The target is the bacterial addiction module antidote protein of the HigA family.

Target sequence: MAYFKDGMPPIHPGEILREEYLVPLDMSANALAVALRVTAARINEIVREERGITPDTALRLARYFGGDARSWLNLQVNYDLKVAERDHGERIETEITPRDPAAAQAGRSPAAK

Starting nanobody, numbered sequentially along its chain: QVQLQESGGGLVQAGGSLRLSCAASGSSISDYIMGWYRQAPGKQRELVAHSNRKGITIYADSVKGRFTISRDNAKNTVYLQMNSLKPEDTAVYYCNAELIRRGQLPTNYWGQGTQVTVSS

In silico complex, binder last:
């Protein structure tokens, strides 16, 4: 079953590409692939949430749509982290003893004040 | 749900012109992104021309300036005007209707294709 520490399922970057770019622009994944000069398979698989966004894809998306390639990569990293938490999170928490149990529970540096 | 039937293919000499038609039934083409694709033997199907619902068009680089996609909503028909044809344009040409909607993955409908053969 799906379990996430913050109660929120992961958002794949392909959902953002589809719902925030392609749908409002009335643009197909195939047309975007032509515009980005990449294979149709790459864009269609991202839109179907079956492929992640690499730095090459992020740079092309930022060039074409504007904005910052780092934003696309942040979406990918957040997705990957949530999937790893779902698939391995409880096992990792069981297997690894925190070096400082208070810091692991708070999620903050002990020096942060 | 939408059904698509291509026509107008055939044999033509290099430098010639041909106009493909795609008649739609079951739904209005005004609800879809419409496109033309082609597939040569042993190759992957590729986008040739794309027209969104607002009439904005995108073309493959290999056909820019030679091919024109257009719509006639009253006849529920999409056209591909092909000029200055080259032997490398030889392929089966497919009409496509794509439905994109918020919150759903895209849905594609395909015709059965029409053969275009360009002789040198």
């Amino acid at each position: 079953m799906a379990y996430f520490k913050d109660g929120m399922p992961p958002i794949h970057p392909g959902e953002i590409l589809r719902e925030e770019y392609l749908v409002p622009l009335d643009m197909s994944a195939n047309a975007l692939a032509v515009a980005l000069r990449v294979t149709a398979a790459r864009i269609n698989e991202i839109v179907r949430e079956e492929r992640g966004i690499t730095p090459d894809t992020a740079l092309r998306l930022a060039r074409y749509f504007g904005g910052d390639a780092r934003s696309w990569l942040n979406l990918q990293v957040n997705y990957d982290l949530k999937v790893a938490e779902r698939d391995h999170g409880e096992r990792i928490e069981t297997e690894i003893t925190p070096r400082d149990p208070a810091a692991a529970q708070a999620g903050r540096s002990p020096a942060a004040k | 749900q939408v059904q698509l039937q291509e026509s107008g293919g055939g044999l033509v000499q290099a430098g010639g012109s041909l106009r493909l038609s795609c008649a739609a039934s079951g739904s209005s083409i005004s609800d879809y992104i419409m496109g033309w694709y082609r597939q040569a033997p042993g190759k992957q199907r590729e986008l040739v021309a794309h027209s969104n619902r607002k009439g904005i068009t995108i073309y493959a680089d290999s056909v820019k300036g030679r091919f024109t996609i257009s719509r006639d909503n009253a006849k529920n028909t999409v056209y591909l005007q092909m000029n200055s044809l080259k032997p490398e344009d030889t392929a089966v040409y497919y009409c496509n209707a794509e439905l994109i909607r918020r919150g759903q993955l895209p849905t594609n409908y395909w015709g059965q294709g029409t053969q275009v053969t360009v002789s040198s």

All structures and effects described here are computed predictions, plausible but untested by experiment.

Problem: In the binder, Glu98 rests against the target's Ser28, and Arg102 hydrogen-bonds to the backbone of target Glu19. What do E98I and R102S do?

Solution: Predicted binding is much weaker, and the starting design remains the running best. The variant cannot be placed reliably on the target, so no contacts show which substitution matters.

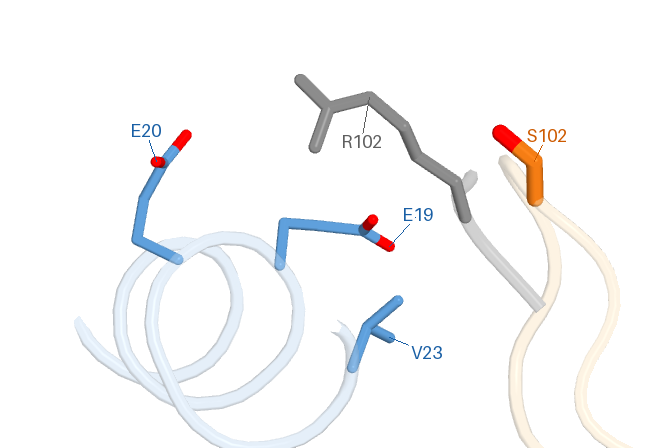
R102S overlaid on the earlier pose near target Glu19, Glu20 and Val23, with the old side chain gray, the new one orange and target residues blue. The close-ups each come from a single predicted structure, whose polar contacts are dashed; the text follows the consensus of the predictions, so the two can differ.

Problem: Binder Asn52 and Ile100 both contact target Asp26, Arg102 bonds to target Glu19, and Gln104 grazes target Arg18 and Glu19. How does the combination N52T, I100Y, R102S and Q104T fare?

Solution: It is predicted to diminish binding sharply and is dropped. No dependable pose emerges, though disturbing two neighbors of target Asp26 may contribute.

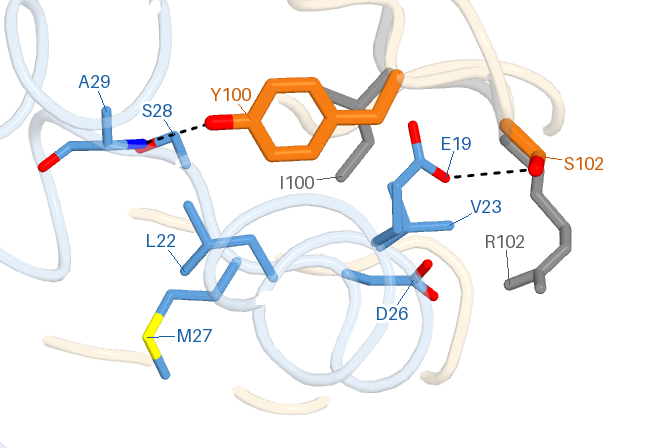
I100Y and R102S, with target Glu19, Val23 and Asp26.

Problem: The next step makes I33R, R102I, G103I and L105R. Binder Ile33 lies against target Asp26 and Met27, Arg102 and Gly103 hydrogen-bond to target Glu19, and Leu105 touches target Arg18. What follows?

Solution: Predicted binding is far weaker, so none is kept. With the binder's placement uncertain, the cause stays open.

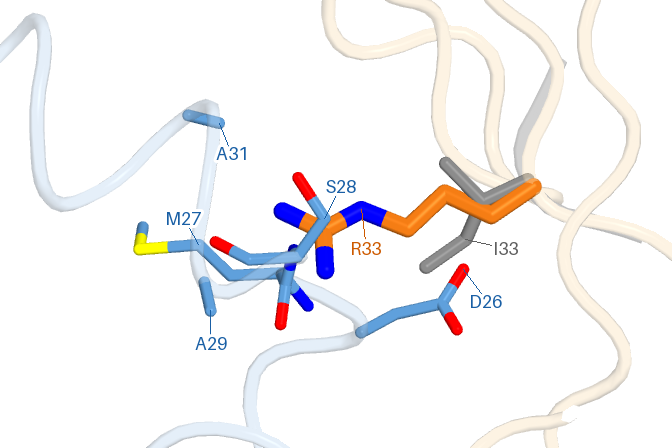
I33R overlaid on the earlier pose, near target Asp26, Met27 and Ser28.

Problem: Binder Ile33 contacts target Asp26 and Met27, Arg53 forms a salt bridge with that aspartate, Tyr59 brushes target Val34, and Glu98 meets target Ser28. What comes of I33V, R53L, Y59F and E98D?

Solution: A large loss of binding is predicted, leaving the running best unchanged. The variant has no trustworthy pose, and failure as a group says little about each substitution.

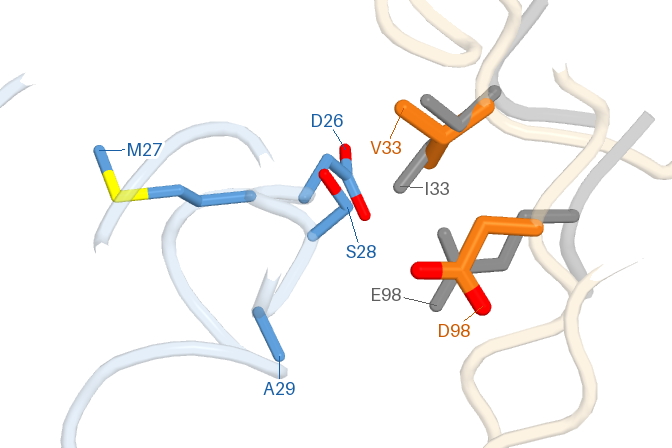
I33V and E98D, with target Asp26, Met27 and Ser28.

Problem: What if E98R alone reverses the charge of the binder glutamate beside target Ser28?

Solution: Predicted binding is much weaker, and Glu98 stays. No reliable complex is available to inspect, but arginine's length or positive charge may fit poorly here.

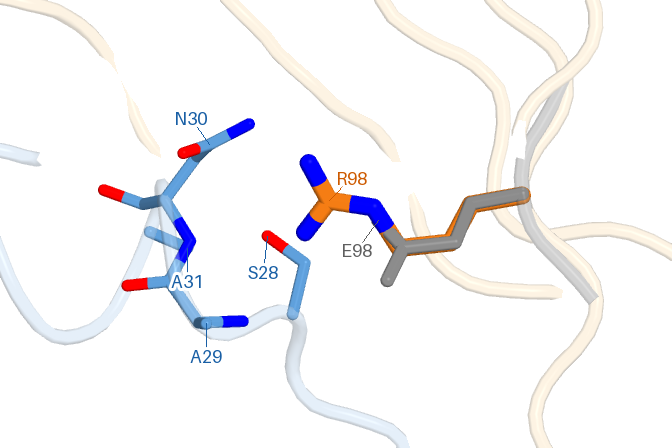
E98R overlaid on the earlier pose, near target Ser28, Ala29 and Asn30.

Problem: Binder Ile33 touches target Asp26 and Met27, Ile58 skims target Met27, Ala31 and Val34, Leu99 has no lasting contact, and Arg102 bonds to the target's Glu19 backbone. What do I33A, I58V, L99R and R102S do?

Solution: They are predicted to diminish binding and are discarded. Val58 settles against target Ala31 and Val34, and Ser102 hydrogen-bonds to target Glu19. However, Ala33 makes no steady contact and binder Leu105 leaves target Arg18, losses that may outweigh the gains.

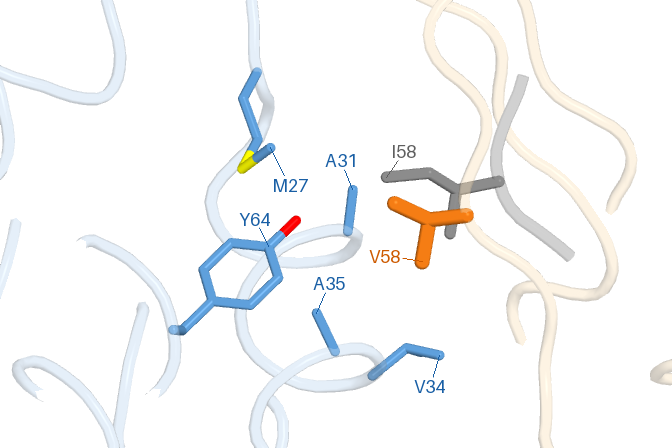
I58V, with target Met27, Ala31 and Val34.

Problem: Binder His50 hydrogen-bonds to target Ser28, Asn52 and Arg53 hold target Asp26, and Tyr59 just reaches target Val34. How do H50S, N52D, R53Y and Y59F fare?

Solution: Predicted binding is far weaker, and the starting design stands. The pose is unresolved, but adding an acid while removing a positive charge plausibly disfavors the approach to target Asp26.

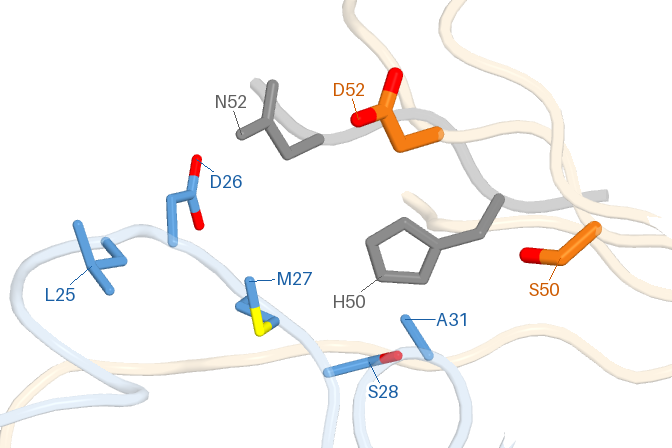
H50S and N52D, with target Leu25, Asp26 and Ser28.

Problem: What about Y59N and I100L, where binder Tyr59 lightly touches target Val34 and Ile100 leans on target Asp26?

Solution: Predicted binding is about the same, and neither is adopted. Asn59 still grazes target Val34, while Leu100 shifts to target Leu22 and Val23, perhaps trading one contact for others of similar worth.

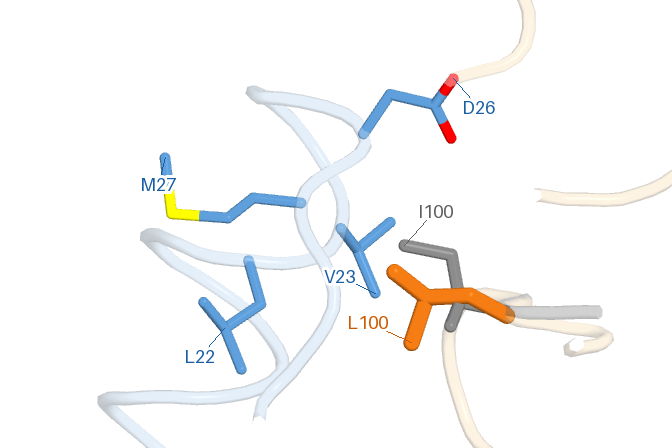
I100L, with target Leu22, Val23 and Asp26.

Problem: Binder Ile33 sits against target Asp26 and Met27, while Ile56 has no stable partner on the target. What results from I33V and I56L?

Solution: The pair is predicted to boost binding greatly and gives the new running best. Val33 keeps the contact with target Asp26, and Leu56 brushes target Met27. Binder Lys54 now hydrogen-bonds to the target's Pro24 backbone and touches its Asp26, while binder Ile100 reaches target Met27. These modest changes of shape may let the loops seat better, though neither can be credited alone.

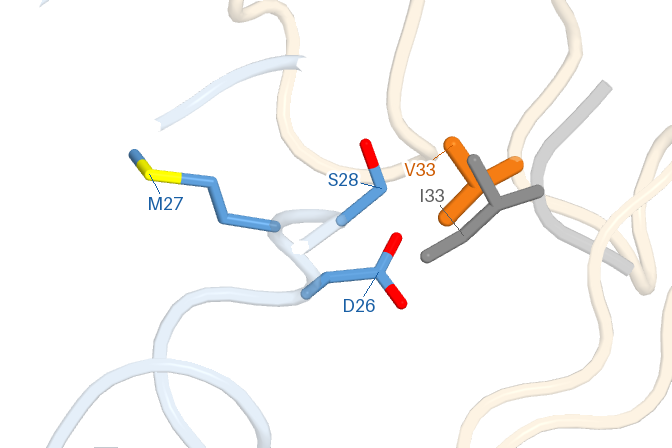
I33V, with target Asp26, Met27 and Ser28.

Problem: Binder Asp31 makes no steady contact, Asn52 bonds to the target backbone at Leu25 and Asp26, Ile58 rests on target Ala31 and Val34, and Arg102 bonds to target Glu19. What do D31K, N52T, I58V and R102S do?

Solution: Predicted binding is much weaker, so all are dropped. No credible pose remains; one possibility is that threonine cannot reproduce the hydrogen bonds of Asn52.

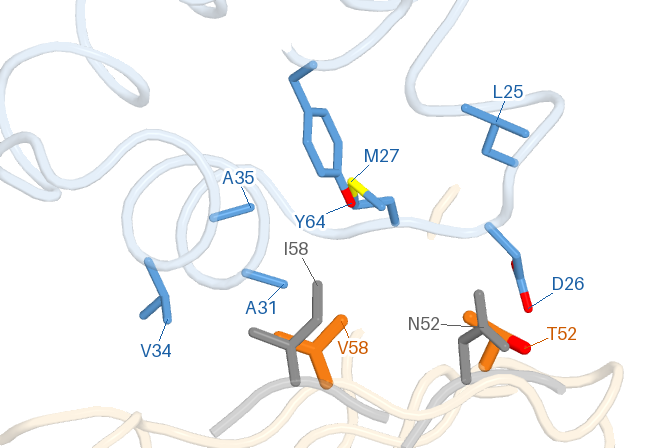
I58V and N52T, with target Leu25, Asp26, Ala31 and Val34.

Problem: In the running best, binder His50 touches target Ala31 but no longer bonds to target Ser28. What does H50F do?

Solution: Predicted binding is stronger, and Phe50 is carried forward. Its ring lies against both Met27 and Ala31 of the target, nonpolar side chains that probably suit phenylalanine better than the more polar histidine. The gain comes even though binder Glu98 and Leu105 lose contact with target Ser28 and Arg48, respectively.

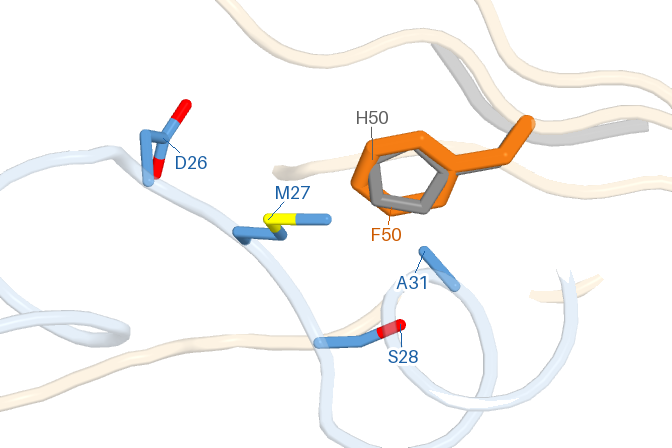
H50F, with target Met27, Ser28 and Ala31.

Problem: Binder Thr107 has no persistent contact with the target. What is the effect of T107I?

Solution: Predicted binding is essentially unchanged, and the running best keeps threonine. Ile107 also finds no steady partner, which likely explains the indifference.

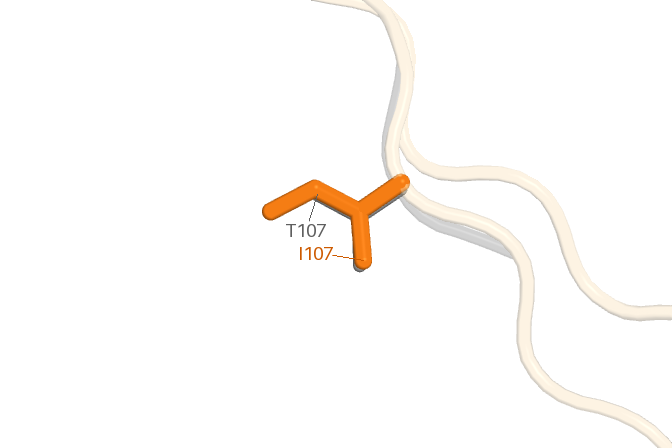
T107I, with no target residue close enough to be drawn.

Problem: Binder Asn52 lies against target Asp26 and hydrogen-bonds to the backbone there and at target Leu25. How does N52D fare?

Solution: It is predicted to diminish binding greatly and is rejected. Asp52 still touches target Asp26, bringing two negative charges together, and binder Lys54 loses its hold on target Pro24 and Asp26. Since the shape hardly changes, repulsion and the loss of asparagine's hydrogen-bond donor are the likely causes.

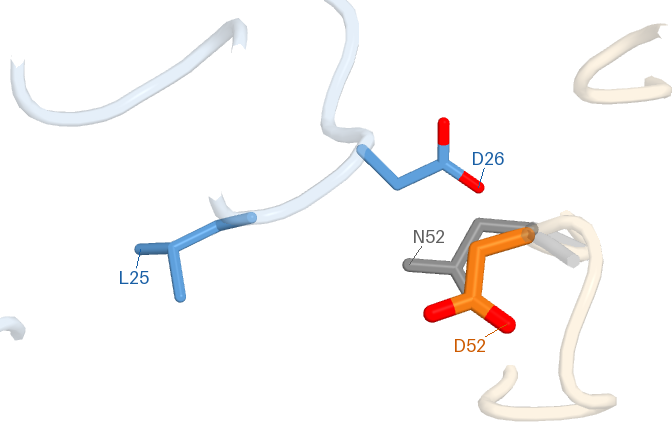
N52D, with target Leu25 and Asp26.

Problem: What happens when V33Y replaces the binder valine resting on target Asp26?

Solution: Predicted binding is far weaker, so Val33 stays. The variant finds no convincing pose, and the bulky ring may simply lack room.

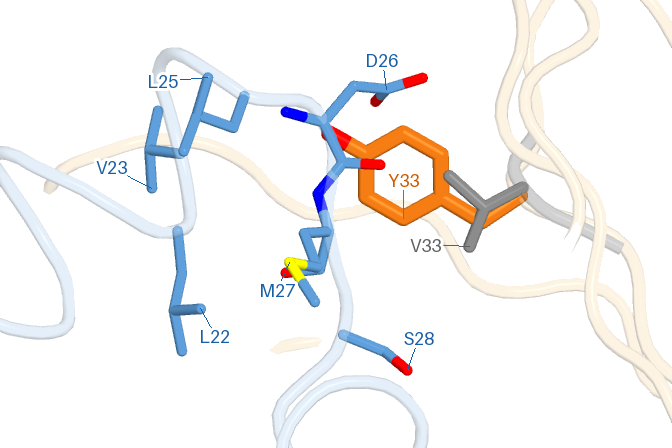
V33Y overlaid on the earlier pose, near target Val23, Asp26 and Met27.

Problem: Binder Ile100 now spans target Val23, Met27 and Ser28. What does I100V do?

Solution: Weaker binding is predicted, and isoleucine is retained. Val100 touches only target Val23, suggesting that isoleucine's extra carbon helps cover this largely nonpolar patch.

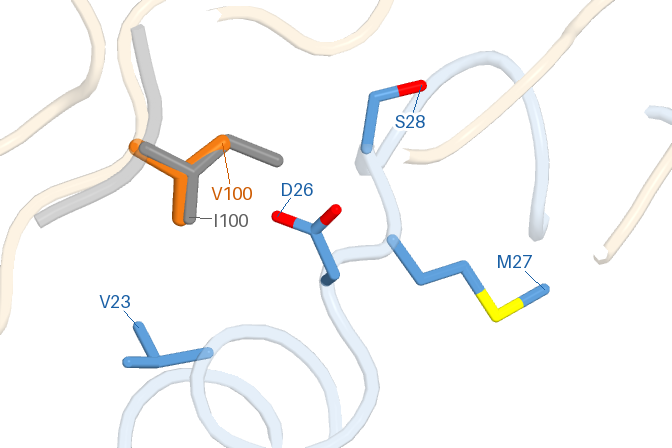
I100V, with target Val23, Met27 and Ser28.

Problem: Binder Leu56 skims target Met27 and Tyr64, while Arg102 bonds to the target's Glu19 backbone and forms a salt bridge with its Glu20. What follows from L56A and R102I?

Solution: The pair is predicted to diminish binding and is set aside. Ala56 has no lasting contact, and Ile102 only grazes target Glu19 and Val23. Binder Asn52 also loses its bond to the backbone of target Asp26, and binder Lys54 loses contact with that residue. Removing a positive charge beside the glutamates may contribute, but is not tested alone.

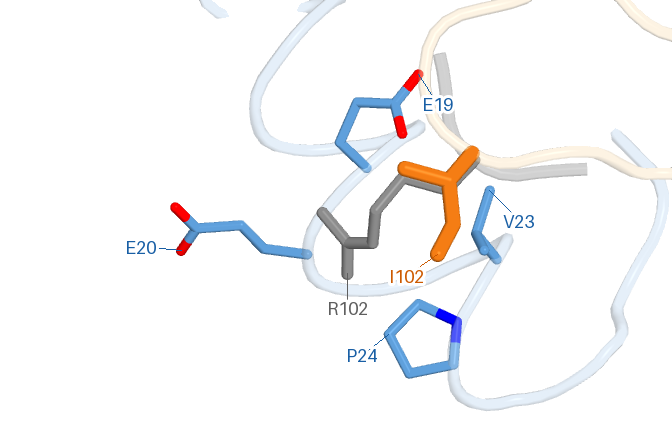
R102I, with target Glu19, Glu20 and Val23.

Problem: Binder Asn52 bonds to the target backbone at Leu25 and Asp26, and Arg53 holds that aspartate through a salt bridge and a backbone hydrogen bond. How do N52Q and R53K fare?

Solution: Predicted binding is much weaker, and neither is kept. Lys53 preserves the salt bridge and Gln52 the bond to target Leu25, but both hydrogen bonds to target Asp26 disappear, as do the contacts of binder Lys54. The longer glutamine may push the loop out of position, although the lysine could share the blame.

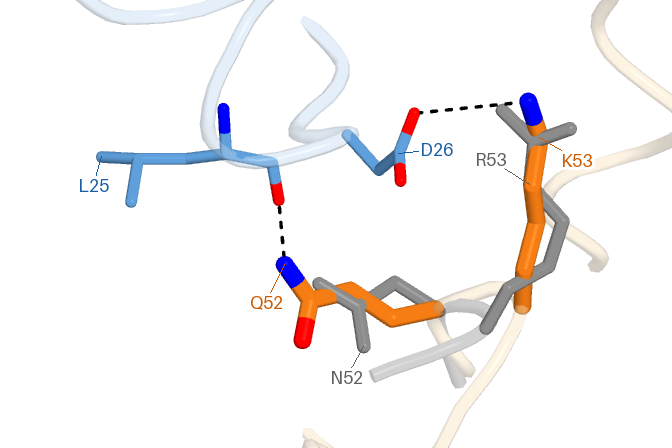
N52Q and R53K, with target Leu25 and Asp26.

Problem: Binder Arg53 pairs with target Asp26, the Gly103 backbone bonds to target Glu19, and Leu105 and Thr107 lack steady contacts. What do R53Q, G103R, L105R and T107I do?

Solution: Together they are predicted to boost binding, and all enter the running best. Arg103 keeps the backbone bond, lies along target Glu19 and adds a salt bridge to target Glu15. Gln53 lets go of target Asp26, but binder Lys54 takes over the salt bridge. Binder Ile58 and Ile100 gain contacts with target Ala35 and Asp26, respectively. Ile107 remains uninvolved, and Arg105 sits near the like-charged target Arg48. The new charge pairs may explain the gain, though no substitution is isolated as its cause.

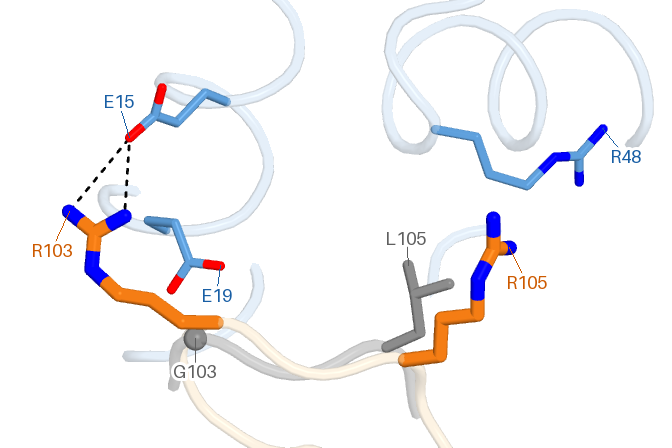
G103R and L105R, with target Glu15, Glu19 and Arg48.

The best design overall carries I33V, H50F, R53Q, I56L, G103R, L105R and T107I, and its predicted binding is far stronger than that of the start.

Final sequence: QVQLQESGGGLVQAGGSLRLSCAASGSSISDYVMGWYRQAPGKQRELVAFSNQKGLTIYADSVKGRFTISRDNAKNTVYLQMNSLKPEDTAVYYCNAELIRRRQRPINYWGQGTQVTVSS

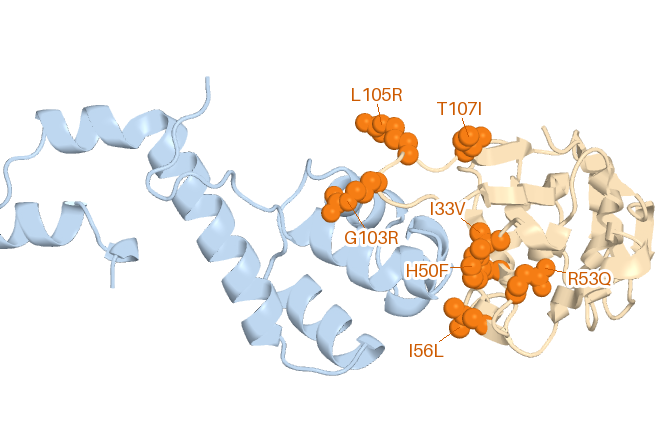
The whole final complex, with the target pale blue, the binder pale orange and side chains that differ from the start as orange spheres.

The predictions favor a binder fitted closely around the target's Asp26 and Met27. On the polar side, that means asparagine at binder position 52 to hydrogen-bond with the target backbone, and a nearby positive charge to pair with the aspartate, supplied in the end by Lys54. On the nonpolar side, they favor a compact valine at 33, phenylalanine at 50 and a side chain the size of isoleucine at 100.

Binder Leu47 and Ile58 cover the target's Ala31 and Val34, and Arg103 complements its Glu15 and Glu19. Binder Tyr37 hydrogen-bonds to target Asn30 and Asp61 pairs with target Arg37, although these two positions, like 47, are never varied.

The clearest things to avoid, according to the predictions, are aspartate at binder position 52, tyrosine at 33, arginine at 98 and shortening to valine at 100. Other replacements for Asn52, and those for Arg102, also accompany weaker predicted binding, but only in combination with further substitutions.